# Substitutions in a minibinder against a Streptomyces ASCH domain-containing protein

The target was an ASCH domain-containing protein from an unclassified Streptomyces.

Target sequence: MNSQSLYFHPDYLDAVRAGRKTTTVRFRDPVEAGPVSLVFELDEEVVLPGVVTQVTEKTVARLSDVDARADGFRDLAELHDRLRYHYPDIGPADTITVVHFRPVR

Starting binder sequence: MESPVERKAREFRERAEAGLVEDVWKEFRGVRRELARAARAEPDPVLAERYRATARALFRFVRANFKPDWHI

Structure prediction before any mutation:
């Protein structure tokens, strides 16, 4: 029974705690529903217990501003910029995983 | 005198600098966990803090030189 971990930029800690960031988007990185450690990587780690409630798939082309805001971004353009930063060759036909999660308390 | 966990941290950094680590962030997270465990178990507060400082320095090195794979 190993918990999986999701690793976030520290700037998202407040948004995740507040329930403003409820999804994360990944490419080529399988994630399972169930218990998860939400890890915010600072000089010292902050770890929140959490749960992955749903894992869905869509193409990059089908992402919307609603998806971006659930992911903690201002708009779709910002989400696209972050996807290309992490995955320089990602394109609109590529399938990504939308991971729904929340902290447990 | 360098402890085993400190030697592991130094050797990881040397391998990462040489381009010899396939997944730097994954290996770093393992080393970070070992340093934290060692610091928690260490009765000498000076050595415990040295382990924590080692982990912080390693994080800064990795962050500065390798794109993080943070979930977005």
């Amino acid at each position: 029974m190993n918990s999986q971990s999701l690793y976030f930029h520290p700037d998202y800690l407040d948004a995740v705690r507040a329930g403003r960031k409820t999804t994360t988007v990944r490419f080529r990185d399988p994630v399972e529903a169930g218990p998860v450690s939400l890890v915010f990587e600072l000089d010292e780690e902050v770890v929140l217990p959490g749960v992955v409630t749903q894992v869905t798939e869509k193409t990059v082309a089908r992402l919307s501003d609603v998806d971006a805001r659930a992911d903690g971004f201002r708009d779709l353009a910002e989400l696209h910029d972050r996807l290309r930063y992490h995955y320089p060759d990602i394109g609109p036909a590529d399938t990504i995983t939308v991971v729904h999660f929340r902290p447990v308390r | 005198m360098e402890s085993p966990v400190e030697r592991k941290a130094r050797e990881f950094r040397e391998r990462a600098e040489a381009g010899l680590v396939e997944d730097v962030w994954k290996e770093f997270r393992g080393v970070r966990r070992e340093l934290a465990r060692a610091a928690r178990a260490e009765p000498d507060p000076v050595l415990a803090e040295r382990y924590r400082a080692t982990a912080r320095a390693l994080f800064r090195f990795v962050r500065a030189n390798f794109k993080p794979d943070w979930h977005i």

Every structure and outcome described here was computed, and none was measured.

Trial 1. Following R32K/I72T, predicted binding fell below that of the starting design, which remained the incumbent. In the binder's second helix, Lys32 formed salt bridges with target Glu41 and Glu45 but lacked arginine's hydrogen bonds to the backbone of target Leu42 and Asp43. At the binder's C-terminus, Thr72 gained polar contacts but lost isoleucine's packing against target Arg82, Leu83 and His86. Either loss could have been responsible.

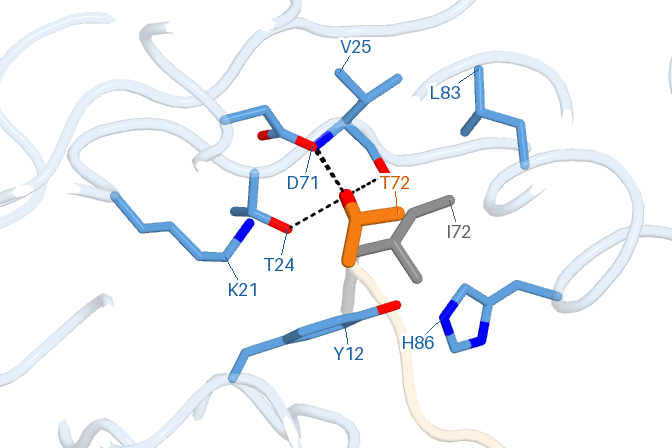
I72T is shown near target Thr24, Val25, Asp71 and Leu83, with the old side chain gray, the new one orange and target residues blue. These views use one predicted model apiece and draw its polar contacts as dashes; the text goes by what most predictions agree on, which may be fewer bonds.

Trial 2. The thing to know about F59P/R60K/D69Y is that it greatly weakened the predicted interaction, leaving no reliable binding arrangement. Binder Phe59 had rested against target Glu41, Leu42 and Asp43, while binder Arg60 paired with that aspartate. Proline removed the aromatic ring and may have distorted the third helix, although the substitutions were not tested separately.

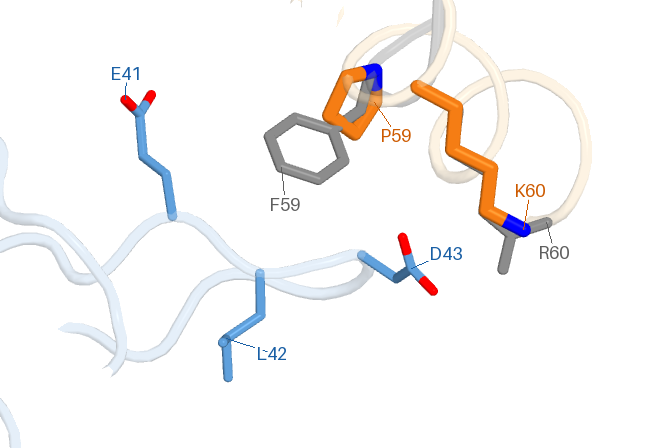
F59P/R60K is overlaid on the earlier design's pose beside target Glu41, Leu42 and Asp43.

Trial 3. After R56I, the binder was predicted to hold the target more tightly than the incumbent did, and the substitution was kept. This third-helix position gave up a salt bridge with target Glu44 and now packed against both Asp43 and Glu44. An exposed ion pair may be worth little once water is displaced and a flexible side chain immobilized.

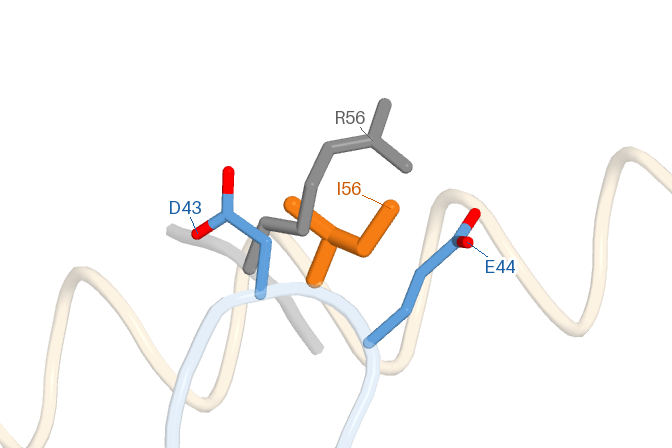
R56I is shown beside target Asp43 and Glu44.

Trial 4. With R32K/I56M, affinity was expected to decrease sharply. The variant could not be placed on the target with confidence, so its contacts were unknown. Lysine lacks the branched guanidinium group of binder Arg32 and may have been unable to reproduce its bonds to the target backbone, but this trial alone could not exclude an effect of methionine.

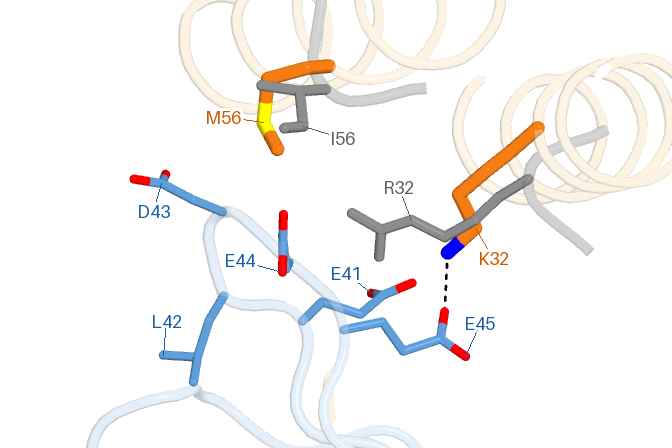
R32K/I56M is shown with the target stretch from Glu41 to Glu45.

Trial 5. According to the prediction, the R33M/F59Q variant bound far worse than the incumbent, and its position on the target was uncertain. Binder Arg33 had only grazed target Tyr7, whereas binder Phe59 had covered target Glu41 through Asp43. Exchanging that broad ring for a polar amide seemed the likelier cause.

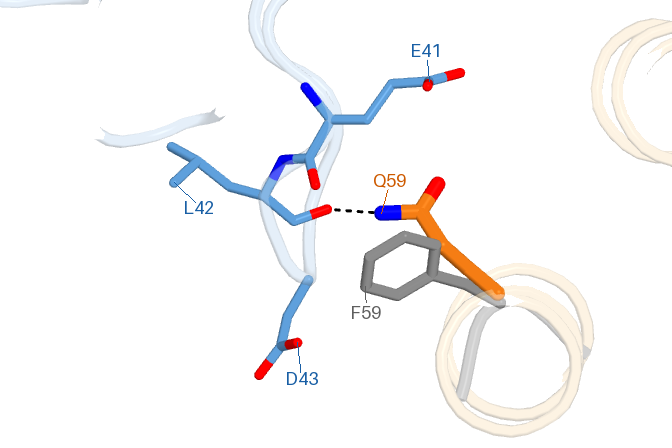
F59Q is shown beside target Glu41, Leu42 and Asp43.

Trial 6. When V21I/E49A/H71K was put into the binder, predicted affinity rose, making this the incumbent. In the binder's tail, His71 had lain against target Leu6, Phe8, Thr24 and Arg26. Lys71 retained the Arg26 packing and a backbone hydrogen bond with target Tyr7, adding another with His9 and a salt bridge with Asp29. Binder positions 21 and 49 made no lasting target contact, so lysine was the plausible but unproven source of the gain.

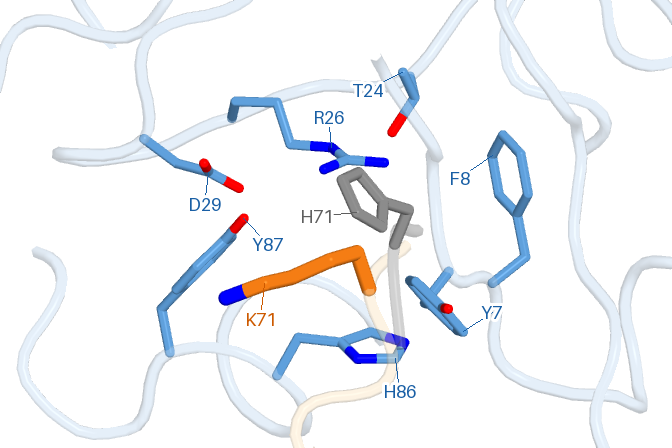
H71K is shown among target Tyr7, Phe8, Thr24, Arg26 and Asp29.

Trial 7. Following A36M, computed binding was greatly reduced. Neither residue at this second-helix position touched the target consistently. One turn away, however, binder Arg32 traded its hydrogen bonds to the backbone of target Leu42 and Asp43 for salt bridges with Glu41 and Glu45. The bulkier methionine may have pushed the arginine out of position.

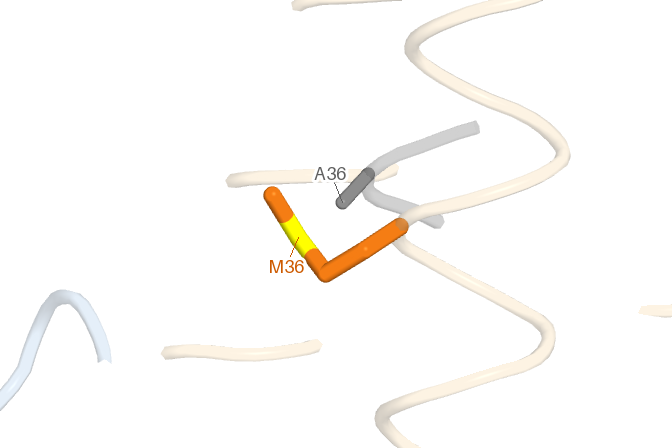
A36M is shown with no target residue close enough to draw.

Trial 8. R33G/K71R/I72L substantially weakened the modelled interaction. Binder Arg33, which by now bonded to target Tyr7 and Glu45, gave way to a glycine that reached neither and may have loosened the helix. Binder Arg71 kept the bridge to target Asp29 but brought its positive charge close to target Arg26. Binder Leu72 preserved isoleucine's packing partners, making it the least obvious suspect.

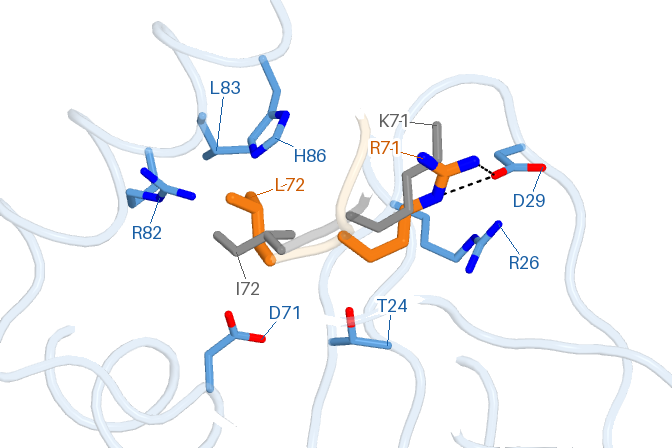
K71R/I72L is shown with target Arg26, Asp29, Arg82, Leu83 and His86.

Trial 9. After R32Y, the binder was predicted to hold on far more loosely than the incumbent, with no dependable bound structure. This single substitution showed that binder position 32 mattered in its own right. A rigid, neutral ring presumably could not mimic arginine, which lay along target Glu45 while donating hydrogen bonds to the Leu42 and Asp43 backbone.

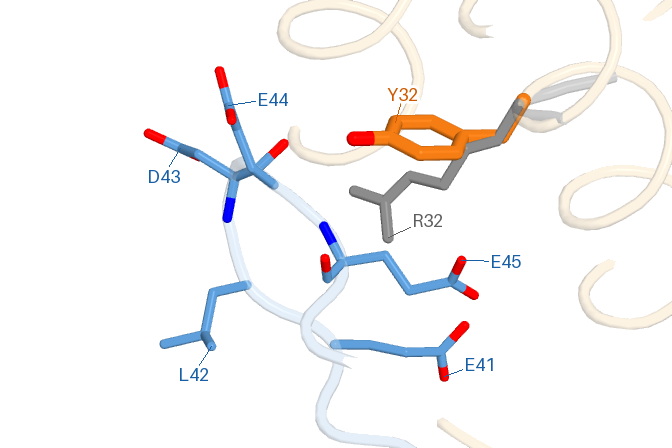
R32Y is overlaid on the earlier design's pose beside target Glu41 through Glu45.

Trial 10. With E22R, affinity was expected to stay about the same, and the incumbent was retained. This binder loop position had no persistent target contact with either charge. Binder Arg32 gained a salt bridge with target Glu41, without evident benefit.

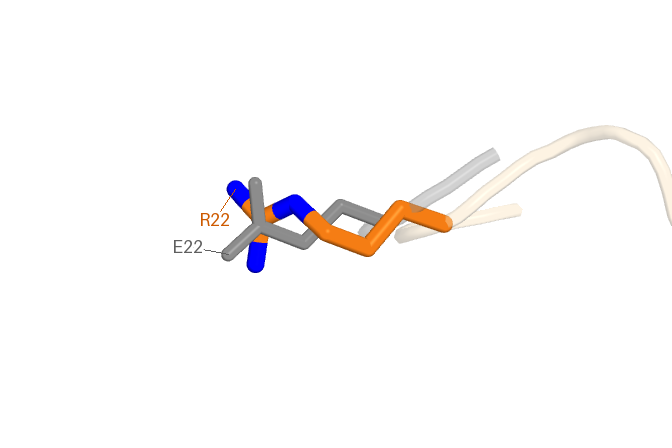
E22R is shown with no target residue within drawing range.

Trial 11. According to the prediction, the S3T variant bound much as the incumbent did, and it was not adopted. Serine and threonine are both small hydroxyl-bearing residues, and neither engaged the target from this site near the binder's N-terminus.

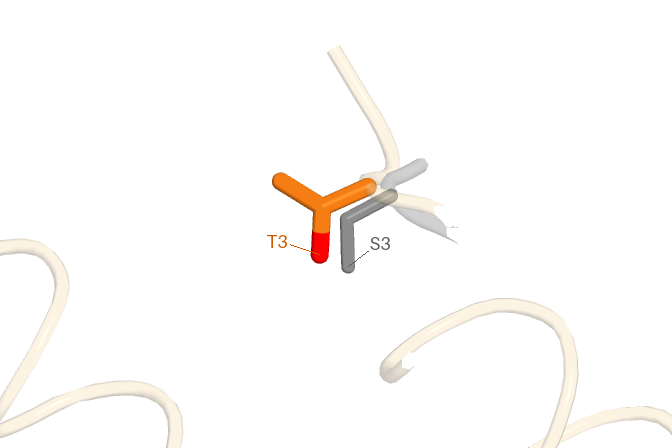
S3T is shown without target residues, none being near enough.

Trial 12. When I56K/I72P was introduced, predicted affinity fell steeply. Binder Lys56 restored a salt bridge with target Glu44, like the one that had proved dispensable in trial 3. Binder Pro72 still touched target Phe73 and His86 but lost packing against Val25, Arg82 and Leu83, and neighboring binder Lys71 lost its bridge to target Asp29. A poorly seated tail probably contributed.

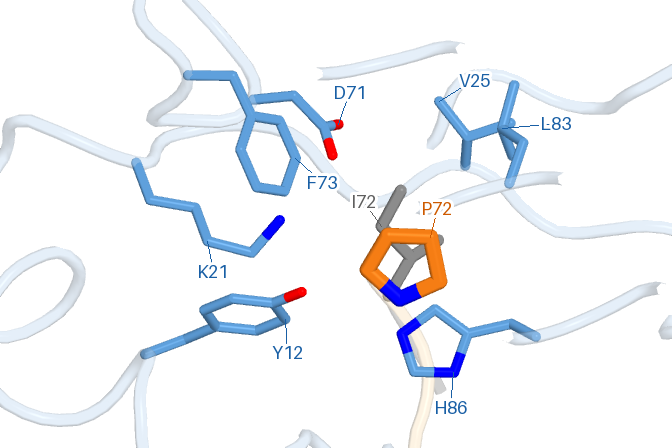
I72P is shown among target Val25, Phe73, Leu83 and His86.

Trial 13. Following G30P/R40E, predicted binding was enhanced, and both substitutions were carried forward. Both sat in the binder's second helix, and neither position engaged the target steadily before or after. The contacts did not explain the gain, which was surprising given that proline usually disrupts helices.

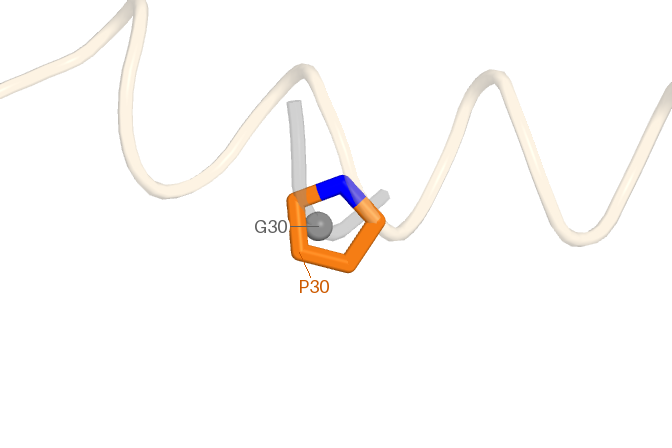
G30P is shown with no target residue close enough to include.

Trial 14. R52T/I56L/K71A greatly weakened the computed interaction. Binder Ala71 kept the backbone bond with target Tyr7 but lost the contacts with His9, Arg26 and Asp29. Binder Leu56 still met target Asp43, and binder Arg52 had only brushed target Glu44. Shortening the lysine was thus a likely cause, although binder Arg33 also lost its bonds to target Tyr7 and Glu45.

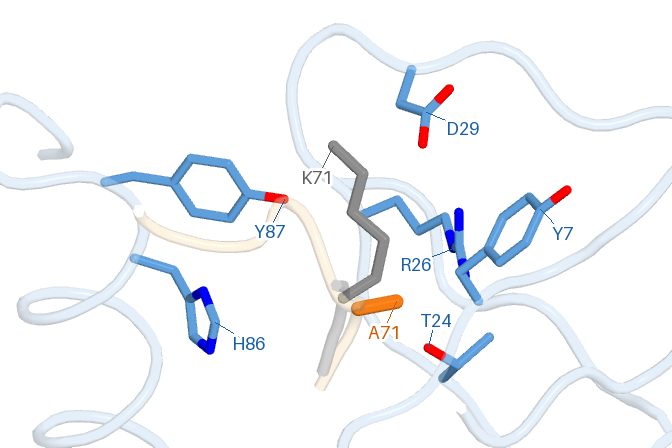
K71A is shown near target Tyr7, Arg26 and Asp29.

Trial 15. After I56G/F59I/K71L, the predicted grip was much looser than the incumbent's, and no trustworthy placement emerged. The binder lost the side chain at 56 that touched target Asp43, the ring at 59 that lay over target Leu42, and the charge at 71 that paired with target Asp29. Their individual costs could not be separated.

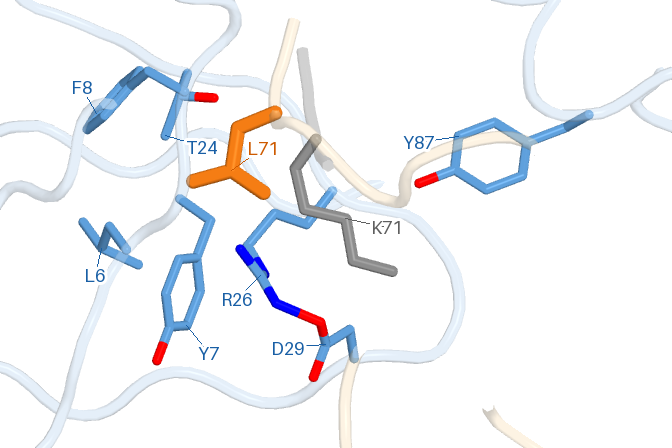
K71L is shown among target Tyr7, Phe8, Arg26 and Asp29.

Trial 16. With I56M, affinity was expected to remain roughly level, so isoleucine stayed. Binder Met56 likewise rested against target Asp43, suggesting that either nonpolar side chain could serve. That pointed toward R32K as the problem in trial 4, though the surrounding sequence had since changed.

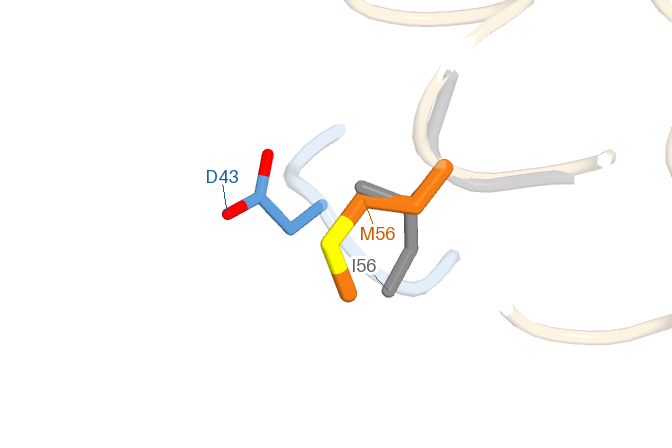
I56M is shown beside target Asp43.

The best design overall came from trial 13 and carried V21I/G30P/R40E/E49A/R56I/H71K. It was predicted to bind far better than the starting design, through a confidently modelled interface.

Final binder sequence: MESPVERKAREFRERAEAGLIEDVWKEFRPVRRELARAAEAEPDPVLAARYRATAIALFRFVRANFKPDWKI

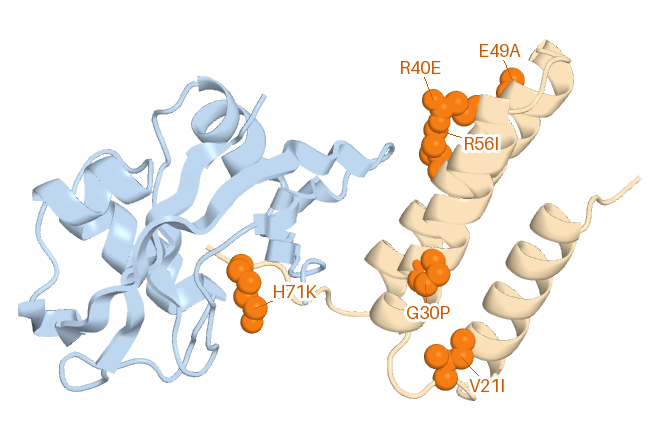
The final complex is shown with the target pale blue, the binder pale orange and the side chains that differ from the start as orange spheres.

Along the target's acidic Glu41 to Glu45 stretch, the predictions favored a binder with arginine at 32 to bond to the backbone and isoleucine or methionine at 56. Phenylalanine at 59 also appeared important, although it was only replaced alongside other residues. Binder Arg29, Arg33 and Arg60 supplied complementary charge, while binder Trp25 and Trp70, never varied, both packed against target Glu41.

In the binder's tail, combined substitutions pointed to lysine at 71 to reach target Asp29, and to a sizeable aliphatic residue such as isoleucine at 72 against target Val25, Phe73, Arg82, Leu83 and His86. The predictions disfavored replacing binder Arg32 or enlarging nearby Ala36 to methionine, as well as variants that removed Phe59 or put threonine or proline at 72. Extra salt bridges did not rescue predicted binding when packing or backbone hydrogen bonds were lost.